# Antibody substitutions against a bacterial HMA domain-containing protein

Target, a bacterial HMA domain-containing protein: MITVKWNVEELTCPSCIKKIESALLKQPGVQEVKVLFHSSQVKVRFDENLVQEEPLQSMLAKLGYPVLAGGGHGDGQAS

Starting antibody Fv, numbered sequentially along each chain: VH: QVQLQESGPGLVKPSQTLSLTCSFSGFSLSNRRYGGGWIRQPSGKGLEWLAYIYGSGSTYYNPSLKSRLTISKDTSKNQVSLKITSVTAADTAVYFCARLRGGSLDYWGQGTLVTVSS VL: DIQMTQSTSSLSASVGDRVTITCRASQRIKNILAWYQQKPGKAVKLLIYYADHLKSGVPSRFSGSGSGTDYTLTISSLQQEDFATYFCQQTMGRTITFGQGTKLEIK

Predicted complex (target, then binder):
């Protein structure tokens, strides 16, 4: 499991929390998702054997929450 | 620039152990996103996955071959190695190493031919 | 154990054609599927991962689609350099299995 935290374009409505969390949690290999609304960040824990970050970031962008350039964090500690 | 290079014996006699090494450059095997794996292809046949090892050290083997396979890594040399014991003519193939990321093999070596013959 | 079936072993086409190659899984694989291109004497190339994500540097004429058990690779306008063998691959359940390959030949 790898944990990453992404900066996204400013979150302006609380309804985006459930929208983002439910969409990402449906993806195979995604274990946990937490939207940090006030800092406009998305924290994701995923199985590095099953999924890469890019499909998850692409999903965020399609939902209207693109990850900002240089905002993604790399390899997280295994949990 | 990601590059992979297989190294192996070319010719191996039946019943011996086949040893293969893959040297990686352009990324580190200590990065938990990446693994190293081995695939083989007998002449005119399809691709057969053998084993992979991740930066975490987790190993996975093709169940039909598991008793004969050992995959290992040397992170300081950025290398992944495979041993296949008790080889027969059925083990004659081109052997590829590849980088594993998120369930896919995003970079492959050119392959090295290994022939098992008396 | 998940079997991958490419029912078409070879396919003939002309430059400019739209080509579709299919792959079927023996059970649902939740889009953990990749497509590869193999040419003699060249390193195997990843084209598509996660069923429909184009690897960086791969031409946009390549696309992937499908879900559940049925997946496709499409080449929208075939080029001379696209004549090769194409393999699908899955990783569901910690094992890797490949389809048998589809050889795309010039007509």
């Amino acid at each position: 499991m790898i944990t990453v935290k992404w900066n996204v374009e400013e979150l302006t409505c609380p309804s985006c929390i459930k929208k983002i969390e439910s969409a990402l949690l449906k993806q195979p290999g995604v274990q946990e998702v937490k939207v940090l609304f006030h800092s406009s960040q998305v924290k994701v824990r995923f199985d590095e054997n099953l999924v890469q970050e890019e499909p998850l970031q692409s999903m965020l962008a399609k939902l209207g929450y693109p990850v900002l350039a240089g905002g993604g964090h790399g390899d997280g500690q295994a949990s | 620039q990601v590059q992979l290079q297989e190294s192996g014996p070319g010719l191996v006699k039946p019943s011996q152990t086949l040893s293969l090494t893959c040297s990686f450059s352009g990324f580190s095997l200590s990065n938990r996103r990446y693994g190293g794996g081995w695939i083989r292809q007998p002449s005119g046949k399809g691709l057969e996955w053998l084993a992979y090892i991740y930066g975490s050290g987790s190993t996975y083997y093709n169940p039909s071959l598991k008793s004969r396979l050992t995959i290992s890594k040397d992170t300081s040399k950025n290398q992944v190695s495979l041993k296949i014991t008790s080889v027969t003519a059925a083990d004659t193939a081109v052997y590829f190493c590849a980088r594993l990321r998120g369930g896919s093999l995003d970079y492959w070596g050119q392959g090295t031919l290994v022939t098992v013959s008396s | 154990d998940i079997q991958m079936t490419q029912s078409t072993s070879s396919l003939s086409a002309s430059v400019g054609d739209r080509v579709t190659i299919t792959c079927r899984a023996s059970q649902r694989i939740k889009n953990i599927l990749a497509w590869y291109q193999q040419k003699p004497g060249k390193a195997v190339k990843l084209l598509i991962y996660y069923a429909d994500h184009l690897k960086s540097g791969v031409p946009s004429r390549f696309s992937g689609s499908g879900s559940g058990t049925d997946y496709t690779l499409t080449i929208s306008s075939l080029q001379q350099e696209d004549f090769a063998t194409y393999f699908c691959q899955q990783t569901m359940g910690r094992t890797i299995t490949f389809g048998q390959g589809t050889k795309l030949e010039i007509k």

All structures and outcomes here are computed predictions, not experimental measurements.

## Heavy p.Arg33Tyr + p.Gly102Glu + p.Ser104Met

Heavy Arg33 forms a salt bridge with target Glu53, heavy Gly102 shares a backbone hydrogen bond with target Glu48, and heavy Ser104 grazes target Gln52.

The variant greatly underperforms the starting design in silico, so the start remains the reference. No reliable binding geometry emerges. Removing a positive charge and adding a negative one probably suits this acidic patch poorly.

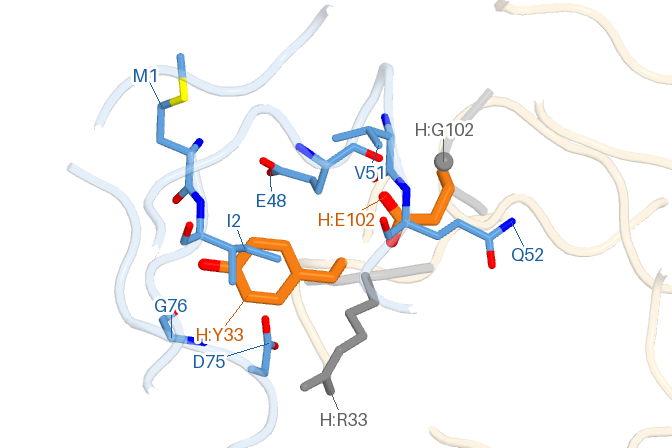
Heavy p.Arg33Tyr + p.Gly102Glu overlaid on the reference pose near target Ile2, Glu48 and Gln52, with old side chains gray, new ones orange and target residues blue. Each close-up shows one of several predicted models, with close polar atoms joined by dashes; the discussion ignores those that don't recur across predictions.

## Heavy p.Arg101Tyr + light p.Ile32Phe + light p.His53Phe

Heavy Arg101 hydrogen-bonds to target Gln52. Light Ile32 rests against target Pro28 and Leu50, and light His53 against target Pro55.

The modelled interaction gets much stronger, and this variant becomes the reference. Heavy Tyr101 hydrogen-bonds to target Glu54 and the Glu53 backbone. Light Phe32 keeps the same partners, while light Phe53 spans target Glu54, Pro55 and Ser58. Broader aromatic packing and new hydrogen bonds plausibly outweigh a lost salt bridge between heavy Arg32 and target Glu48, though no substitution can be credited alone.

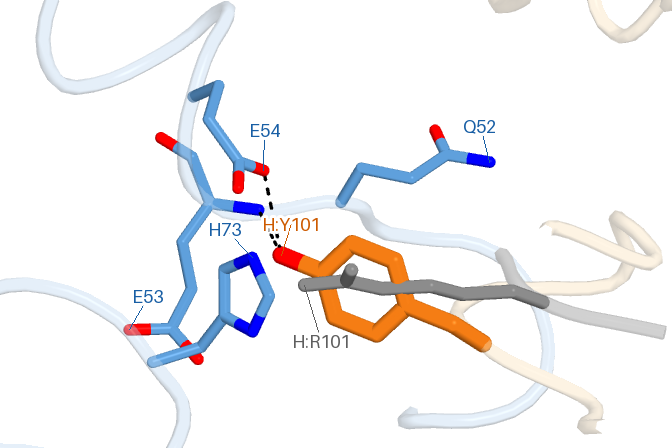
Heavy p.Arg101Tyr beside target Gln52, Glu53, Glu54 and His73.

## Light p.Tyr49Gln + p.Phe53Arg

Light Tyr49, a framework residue, lies against target Gln52 and Pro55, and light Phe53 covers the same proline.

This pair is predicted to destabilize the complex severely. The antibody cannot be placed with confidence, perhaps because flexible polar chains replace the rings around the proline.

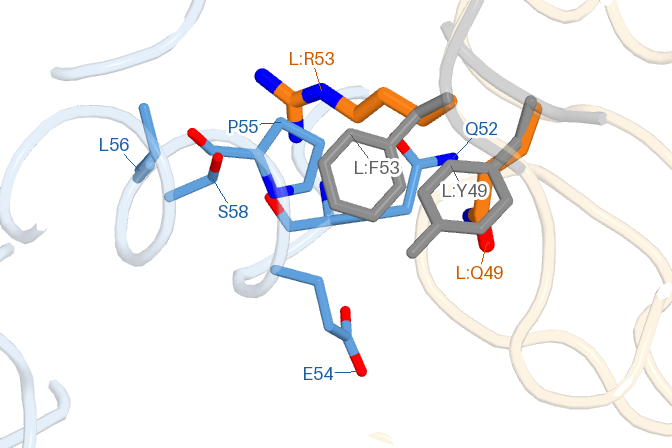
Light p.Tyr49Gln + p.Phe53Arg overlaid on the reference pose near target Gln52, Glu54 and Pro55.

## Heavy p.Tyr54Arg + heavy p.Tyr60Arg + light p.Ile96Tyr

Heavy Tyr54 covers target Glu48 and Asn49, heavy Tyr60 brushes that asparagine, and light Ile96 has no lasting contact.

By the score, the variant is far inferior. Heavy Arg54 hydrogen-bonds to target Asn49 but leaves Glu48, heavy Arg60 finds no steady partner, and light Tyr96 only skims the asparagine. Lost aromatic packing may be the cost.

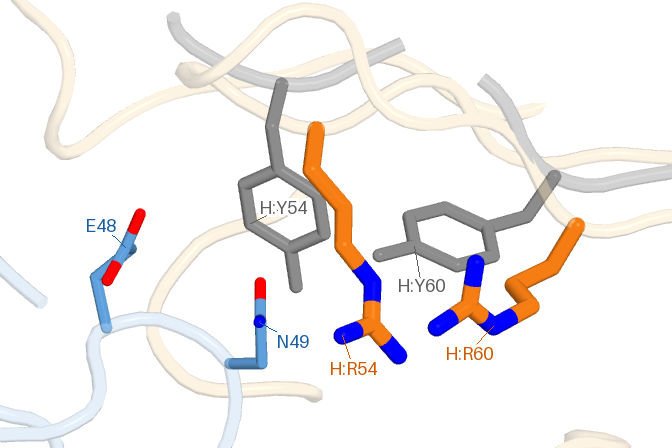
Heavy p.Tyr54Arg + p.Tyr60Arg beside target Glu48 and Asn49.

## Heavy p.Tyr34Phe + light p.Phe53Leu

Heavy Tyr34 makes faint contact with target His73, while light Phe53 lies along target Glu54, Pro55 and Ser58.

Together the substitutions are expected to reduce affinity sharply. The new contacts are uncertain, so the missing hydroxyl, the missing ring or both could be responsible.

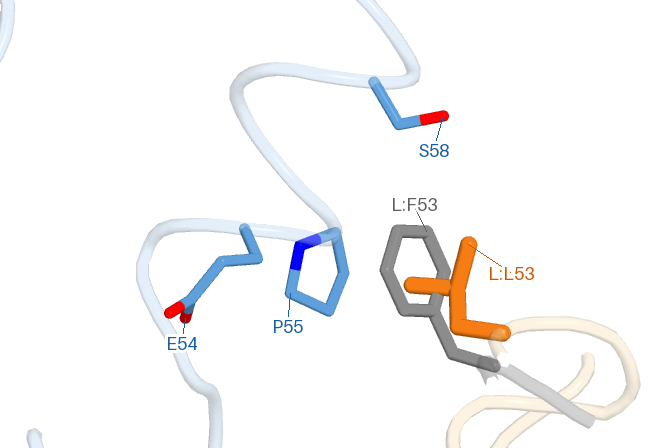
Light p.Phe53Leu beside target Glu54, Pro55 and Ser58.

## Heavy p.Leu100Pro + light p.Thr91Ser

Heavy Leu100 has no persistent target contact, and light Thr91 just reaches target Asn49 and Leu50.

The variant outperforms the reference in silico and replaces it. Neither new residue adds a contact, but elsewhere heavy Ser56 gains a hydrogen bond to target Glu48, light Tyr49 gains one to target Glu54, and heavy Tyr60 settles against target Asn49. The benefit may be indirect, since proline restricts a loop's backbone and serine frees a little space.

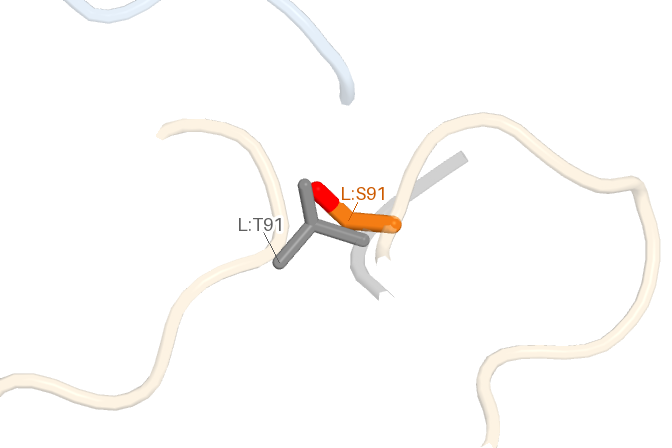
Light p.Thr91Ser, with no target residue near enough to draw.

## Heavy p.Arg32Val + light p.Phe32Met

Heavy Arg32 leans on target Ile2, and light Phe32 on target Pro28 and Leu50.

The modelled interaction becomes much weaker, with no dependable arrangement of the partners. Valine may lack arginine's reach, and methionine may cover the nonpolar patch less well than a rigid ring.

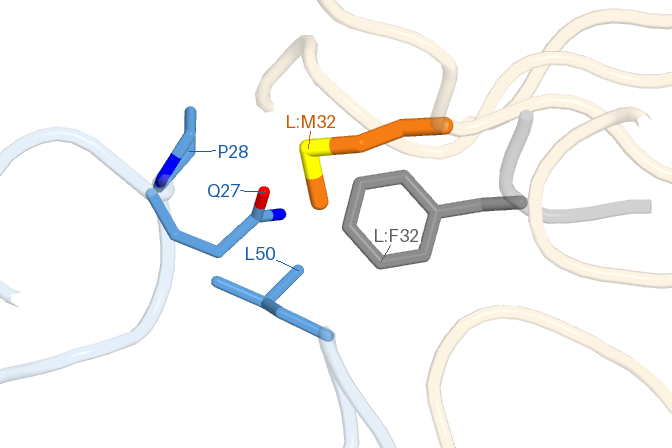
Light p.Phe32Met beside target Gln27, Pro28 and Leu50.

## Heavy p.Arg32Phe + light p.Phe53Ser

Heavy Arg32 touches target Ile2, and light Phe53 covers the target helix around Pro55.

A large loss of affinity is expected, and the geometry is unresolved. Serine probably leaves the helix uncovered, although the heavy-chain substitution also removes a charge that complements the acidic target.

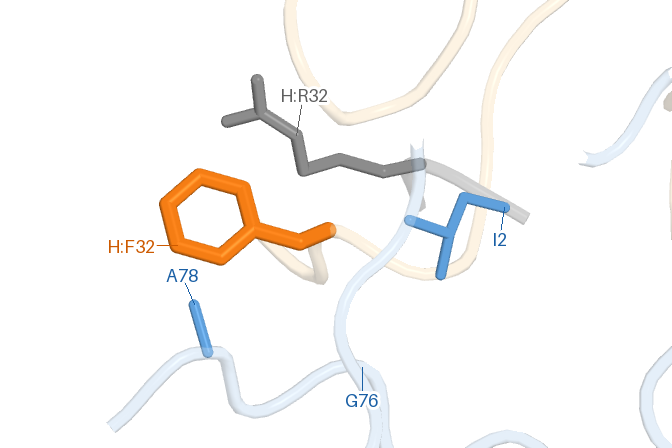
Heavy p.Arg32Phe beside target Ile2, Gly76 and Ala78.

## Heavy p.Tyr34Trp + p.Ser104Arg

In the current reference, heavy Tyr34 both contacts and hydrogen-bonds to target His73. Heavy Ser104 sits at the edge of target Gln52.

In silico, this variant underperforms by a wide margin. No trustworthy placement results, possibly because the larger side chains crowd the interface.

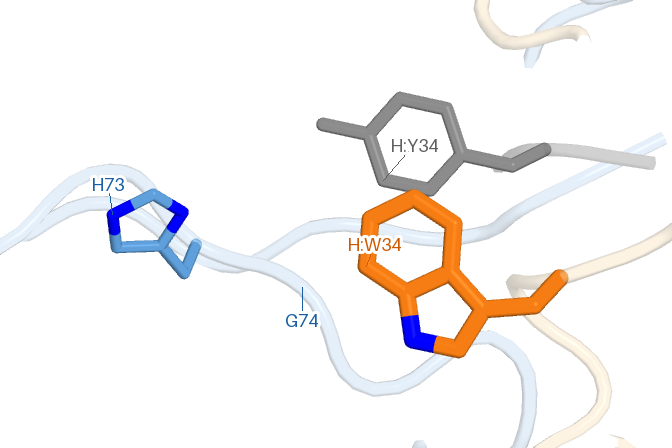
Heavy p.Tyr34Trp beside target His73 and Gly74.

## Heavy p.Tyr52Asn + heavy p.Tyr54Arg + light p.Tyr49Leu

Heavy Tyr52 grazes target Asn49, to which heavy Tyr54 hydrogen-bonds. Light Tyr49 touches target Gln52 and hydrogen-bonds to Glu54.

The substitutions are predicted to destabilize the complex greatly. Heavy Arg54 bonds to target Asn49 and the Glu48 backbone, and light Arg94 gains a salt bridge to target Asp47. However, heavy Asn52 has no steady partner, light Leu49 scarcely reaches target Pro55, and heavy Ser56 and Tyr101 each lose a hydrogen bond. The new polar contacts apparently cannot repay these losses.

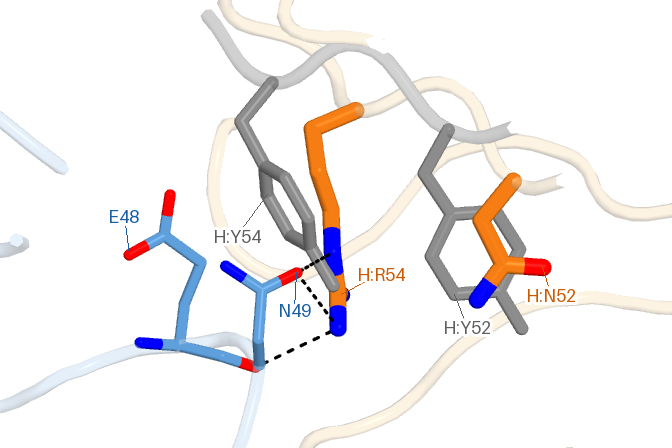
Heavy p.Tyr52Asn + p.Tyr54Arg beside target Glu48 and Asn49.

## Heavy p.Arg33Tyr + p.Tyr101Arg

Heavy Arg33 pairs with target Glu53, while heavy Tyr101 hydrogen-bonds to that residue's backbone and to target Glu54.

The result is markedly inferior by the score. Heavy Tyr33 lies against target Ile2, Val4 and His73, and heavy Arg101 engages only target Gln52. Losing the hold on both glutamates is the likely cause.

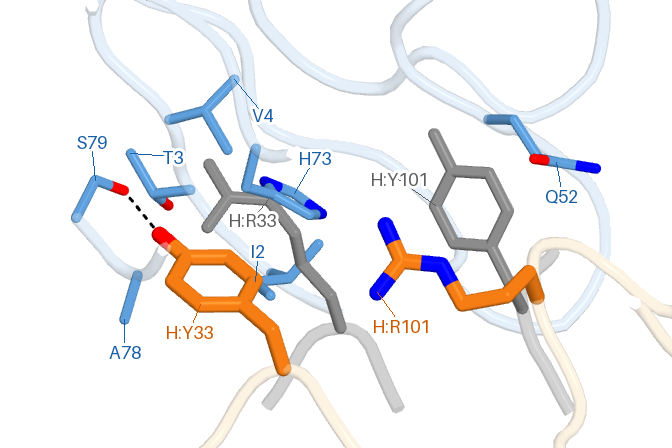
Heavy p.Arg33Tyr + p.Tyr101Arg beside target Ile2, Val4, Gln52 and His73.

## Light p.Lys30Asn + p.Tyr49Gly

Light Lys30 brushes target Pro28, and light Tyr49 engages target Gln52 and Glu54.

Here the modelled interaction weakens greatly. Light Asn30 meets the proline more fully, but light Gly49 keeps only a trace of contact with target Gln52. Removing the ring and its hydroxyl probably outweighs the small gain.

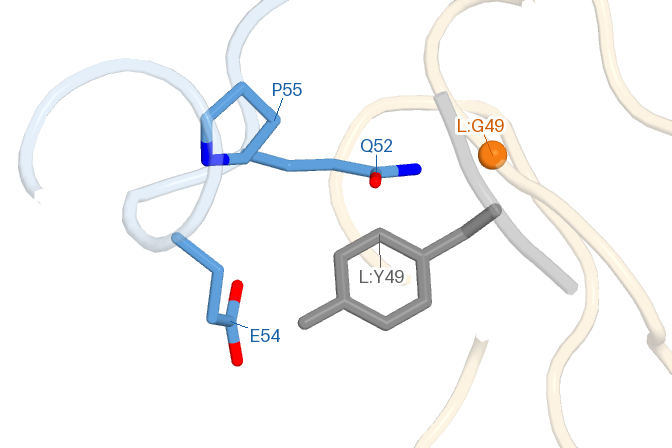
Light p.Tyr49Gly beside target Gln52, Glu54 and Pro55.

## Light p.Tyr49Glu + p.Tyr50Phe

Light Tyr49 hydrogen-bonds to target Glu54, and light Tyr50 rests on target Pro55.

Predicted affinity falls steeply, and the binding mode is uncertain. Repulsion between the new glutamate and target Glu54 is plausible, but cannot be separated from the loss of the light Tyr50 hydroxyl.

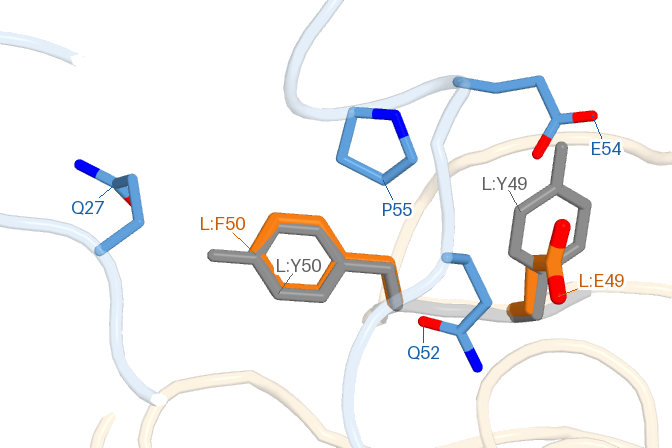
Light p.Tyr49Glu + p.Tyr50Phe overlaid on the reference pose near target Gln27, Glu54 and Pro55.

## Heavy p.Tyr54Arg + light p.Phe32Leu

Heavy Tyr54 lies across target Glu48 and Asn49, and light Phe32 bridges target Pro28 and Leu50.

The variant heavily underperforms in silico. Heavy Arg54 bonds to the target Glu48 backbone but leaves Asn49, and light Leu32 retains only target Pro28. Heavy Ser56 also loses its hydrogen bond. Both sites seem less completely covered without their rings.

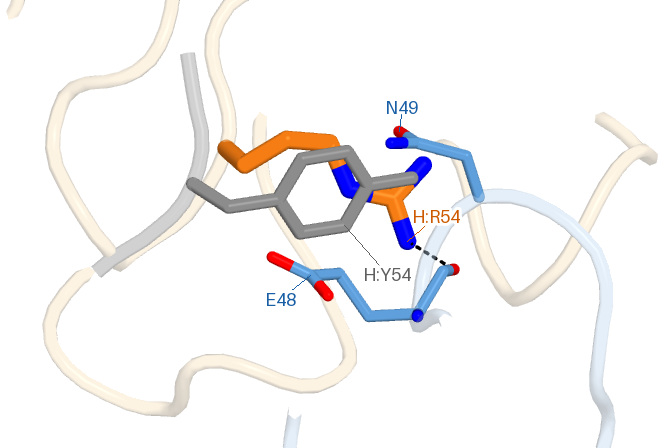
Heavy p.Tyr54Arg beside target Glu48 and Asn49.

## Heavy p.Arg33Phe + heavy p.Gly103Thr + light p.Tyr50Leu

Heavy Arg33 supplies the salt bridge to target Glu53, heavy Gly103 bonds backbone to backbone with target Asn49, and light Tyr50 contacts target Pro55.

Strong destabilization of the complex is predicted, without a credible docked structure. Phenylalanine cannot form the salt bridge, and branched threonine may obstruct the close backbone approach.

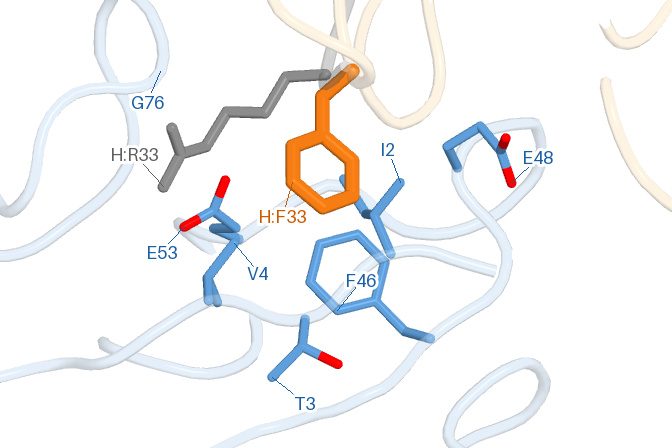
Heavy p.Arg33Phe overlaid on the reference pose near target Ile2, Val4 and Glu53.

## Heavy p.Gly102Glu + light p.Phe53Leu

The backbone of heavy Gly102 hydrogen-bonds to target Glu48 and Gln52, while light Phe53 sits on the helix at target Pro55.

This combination is expected to reduce affinity greatly. Its contacts cannot be assigned reliably, but glutamate probably brings unwelcome bulk and charge, and leucine offers less surface than phenylalanine.

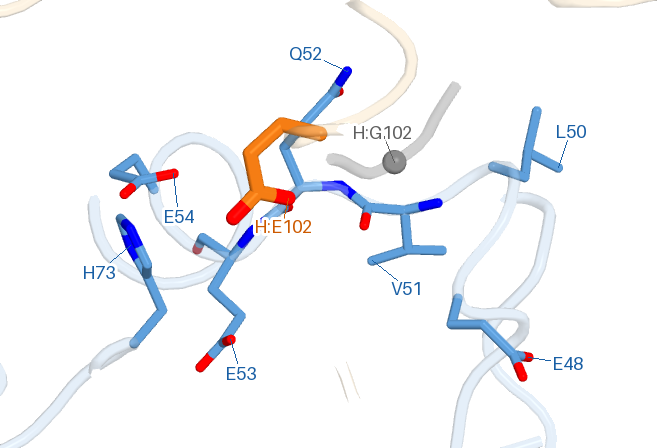
Heavy p.Gly102Glu overlaid on the reference pose near target Glu48, Gln52 and Glu53.

## Heavy p.Ser56Arg + p.Tyr60Glu

Heavy Ser56 hydrogen-bonds to target Glu48, and heavy Tyr60 touches target Asn49.

The variant is far inferior by the score and has no well-defined orientation. Arginine may be too long for serine's site despite its complementary charge, while glutamate replaces a ring with an acid near an acidic loop.

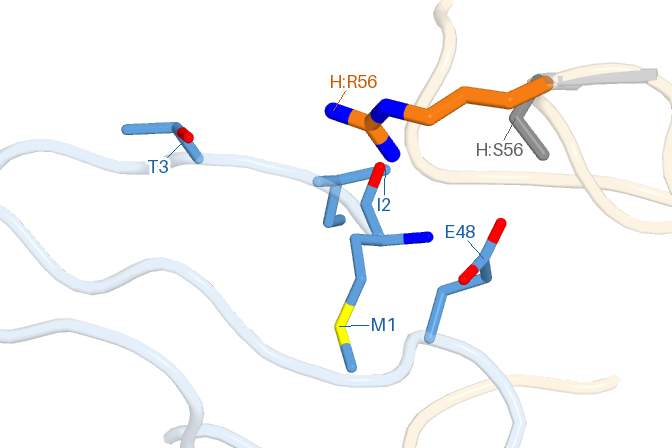
Heavy p.Ser56Arg overlaid on the reference pose near target Ile2 and Glu48.

## The final design and what the predictions favor

The best design carries heavy p.Leu100Pro + p.Arg101Tyr and light p.Ile32Phe + p.His53Phe + p.Thr91Ser. It far outperforms the start in silico, with a confidently modelled interface.

Final sequence: VH: QVQLQESGPGLVKPSQTLSLTCSFSGFSLSNRRYGGGWIRQPSGKGLEWLAYIYGSGSTYYNPSLKSRLTISKDTSKNQVSLKITSVTAADTAVYFCARPYGGSLDYWGQGTLVTVSS VL: DIQMTQSTSSLSASVGDRVTITCRASQRIKNFLAWYQQKPGKAVKLLIYYADFLKSGVPSRFSGSGSGTDYTLTISSLQQEDFATYFCQQSMGRTITFGQGTKLEIK

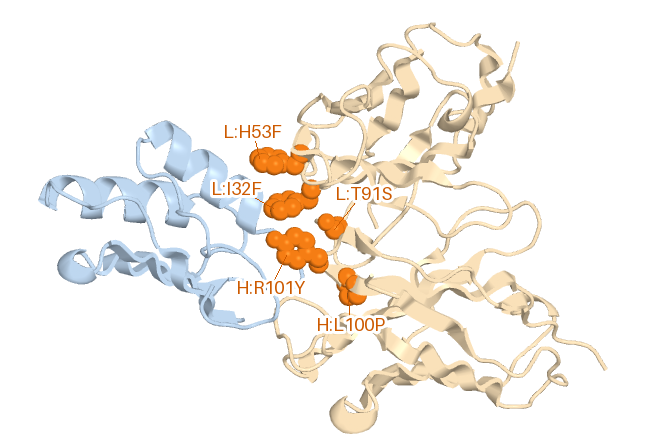
The whole final complex, with the target pale blue, the binder pale orange and side chains that differ from the start as orange spheres.

The predictions favor a binder that covers target Glu48 through Ser58 with aromatic rings and well-placed hydrogen bonds. Heavy Tyr101 and light Tyr49 bond to target Glu54, light Tyr50 and Phe53 cover target Pro55, and heavy Tyr54 and Tyr60 meet target Asn49. Light Phe32 covers target Pro28 and Leu50, and heavy Tyr34 engages target His73.

They also favor arginine at heavy 32 and 33, facing target Ile2 and Glu53 respectively, a small hydrogen-bonding side chain at heavy 56, and glycine at heavy 102 and 103, where the backbones meet. Heavy Pro100 and light Ser91 may help indirectly.

Because substitutions come in groups, each positional preference is an inference. Taken together, the predictions disfavor trading interface rings for smaller or flexible side chains, adding acids near the target's glutamates, and enlarging the small heavy-chain loop residues that face the target.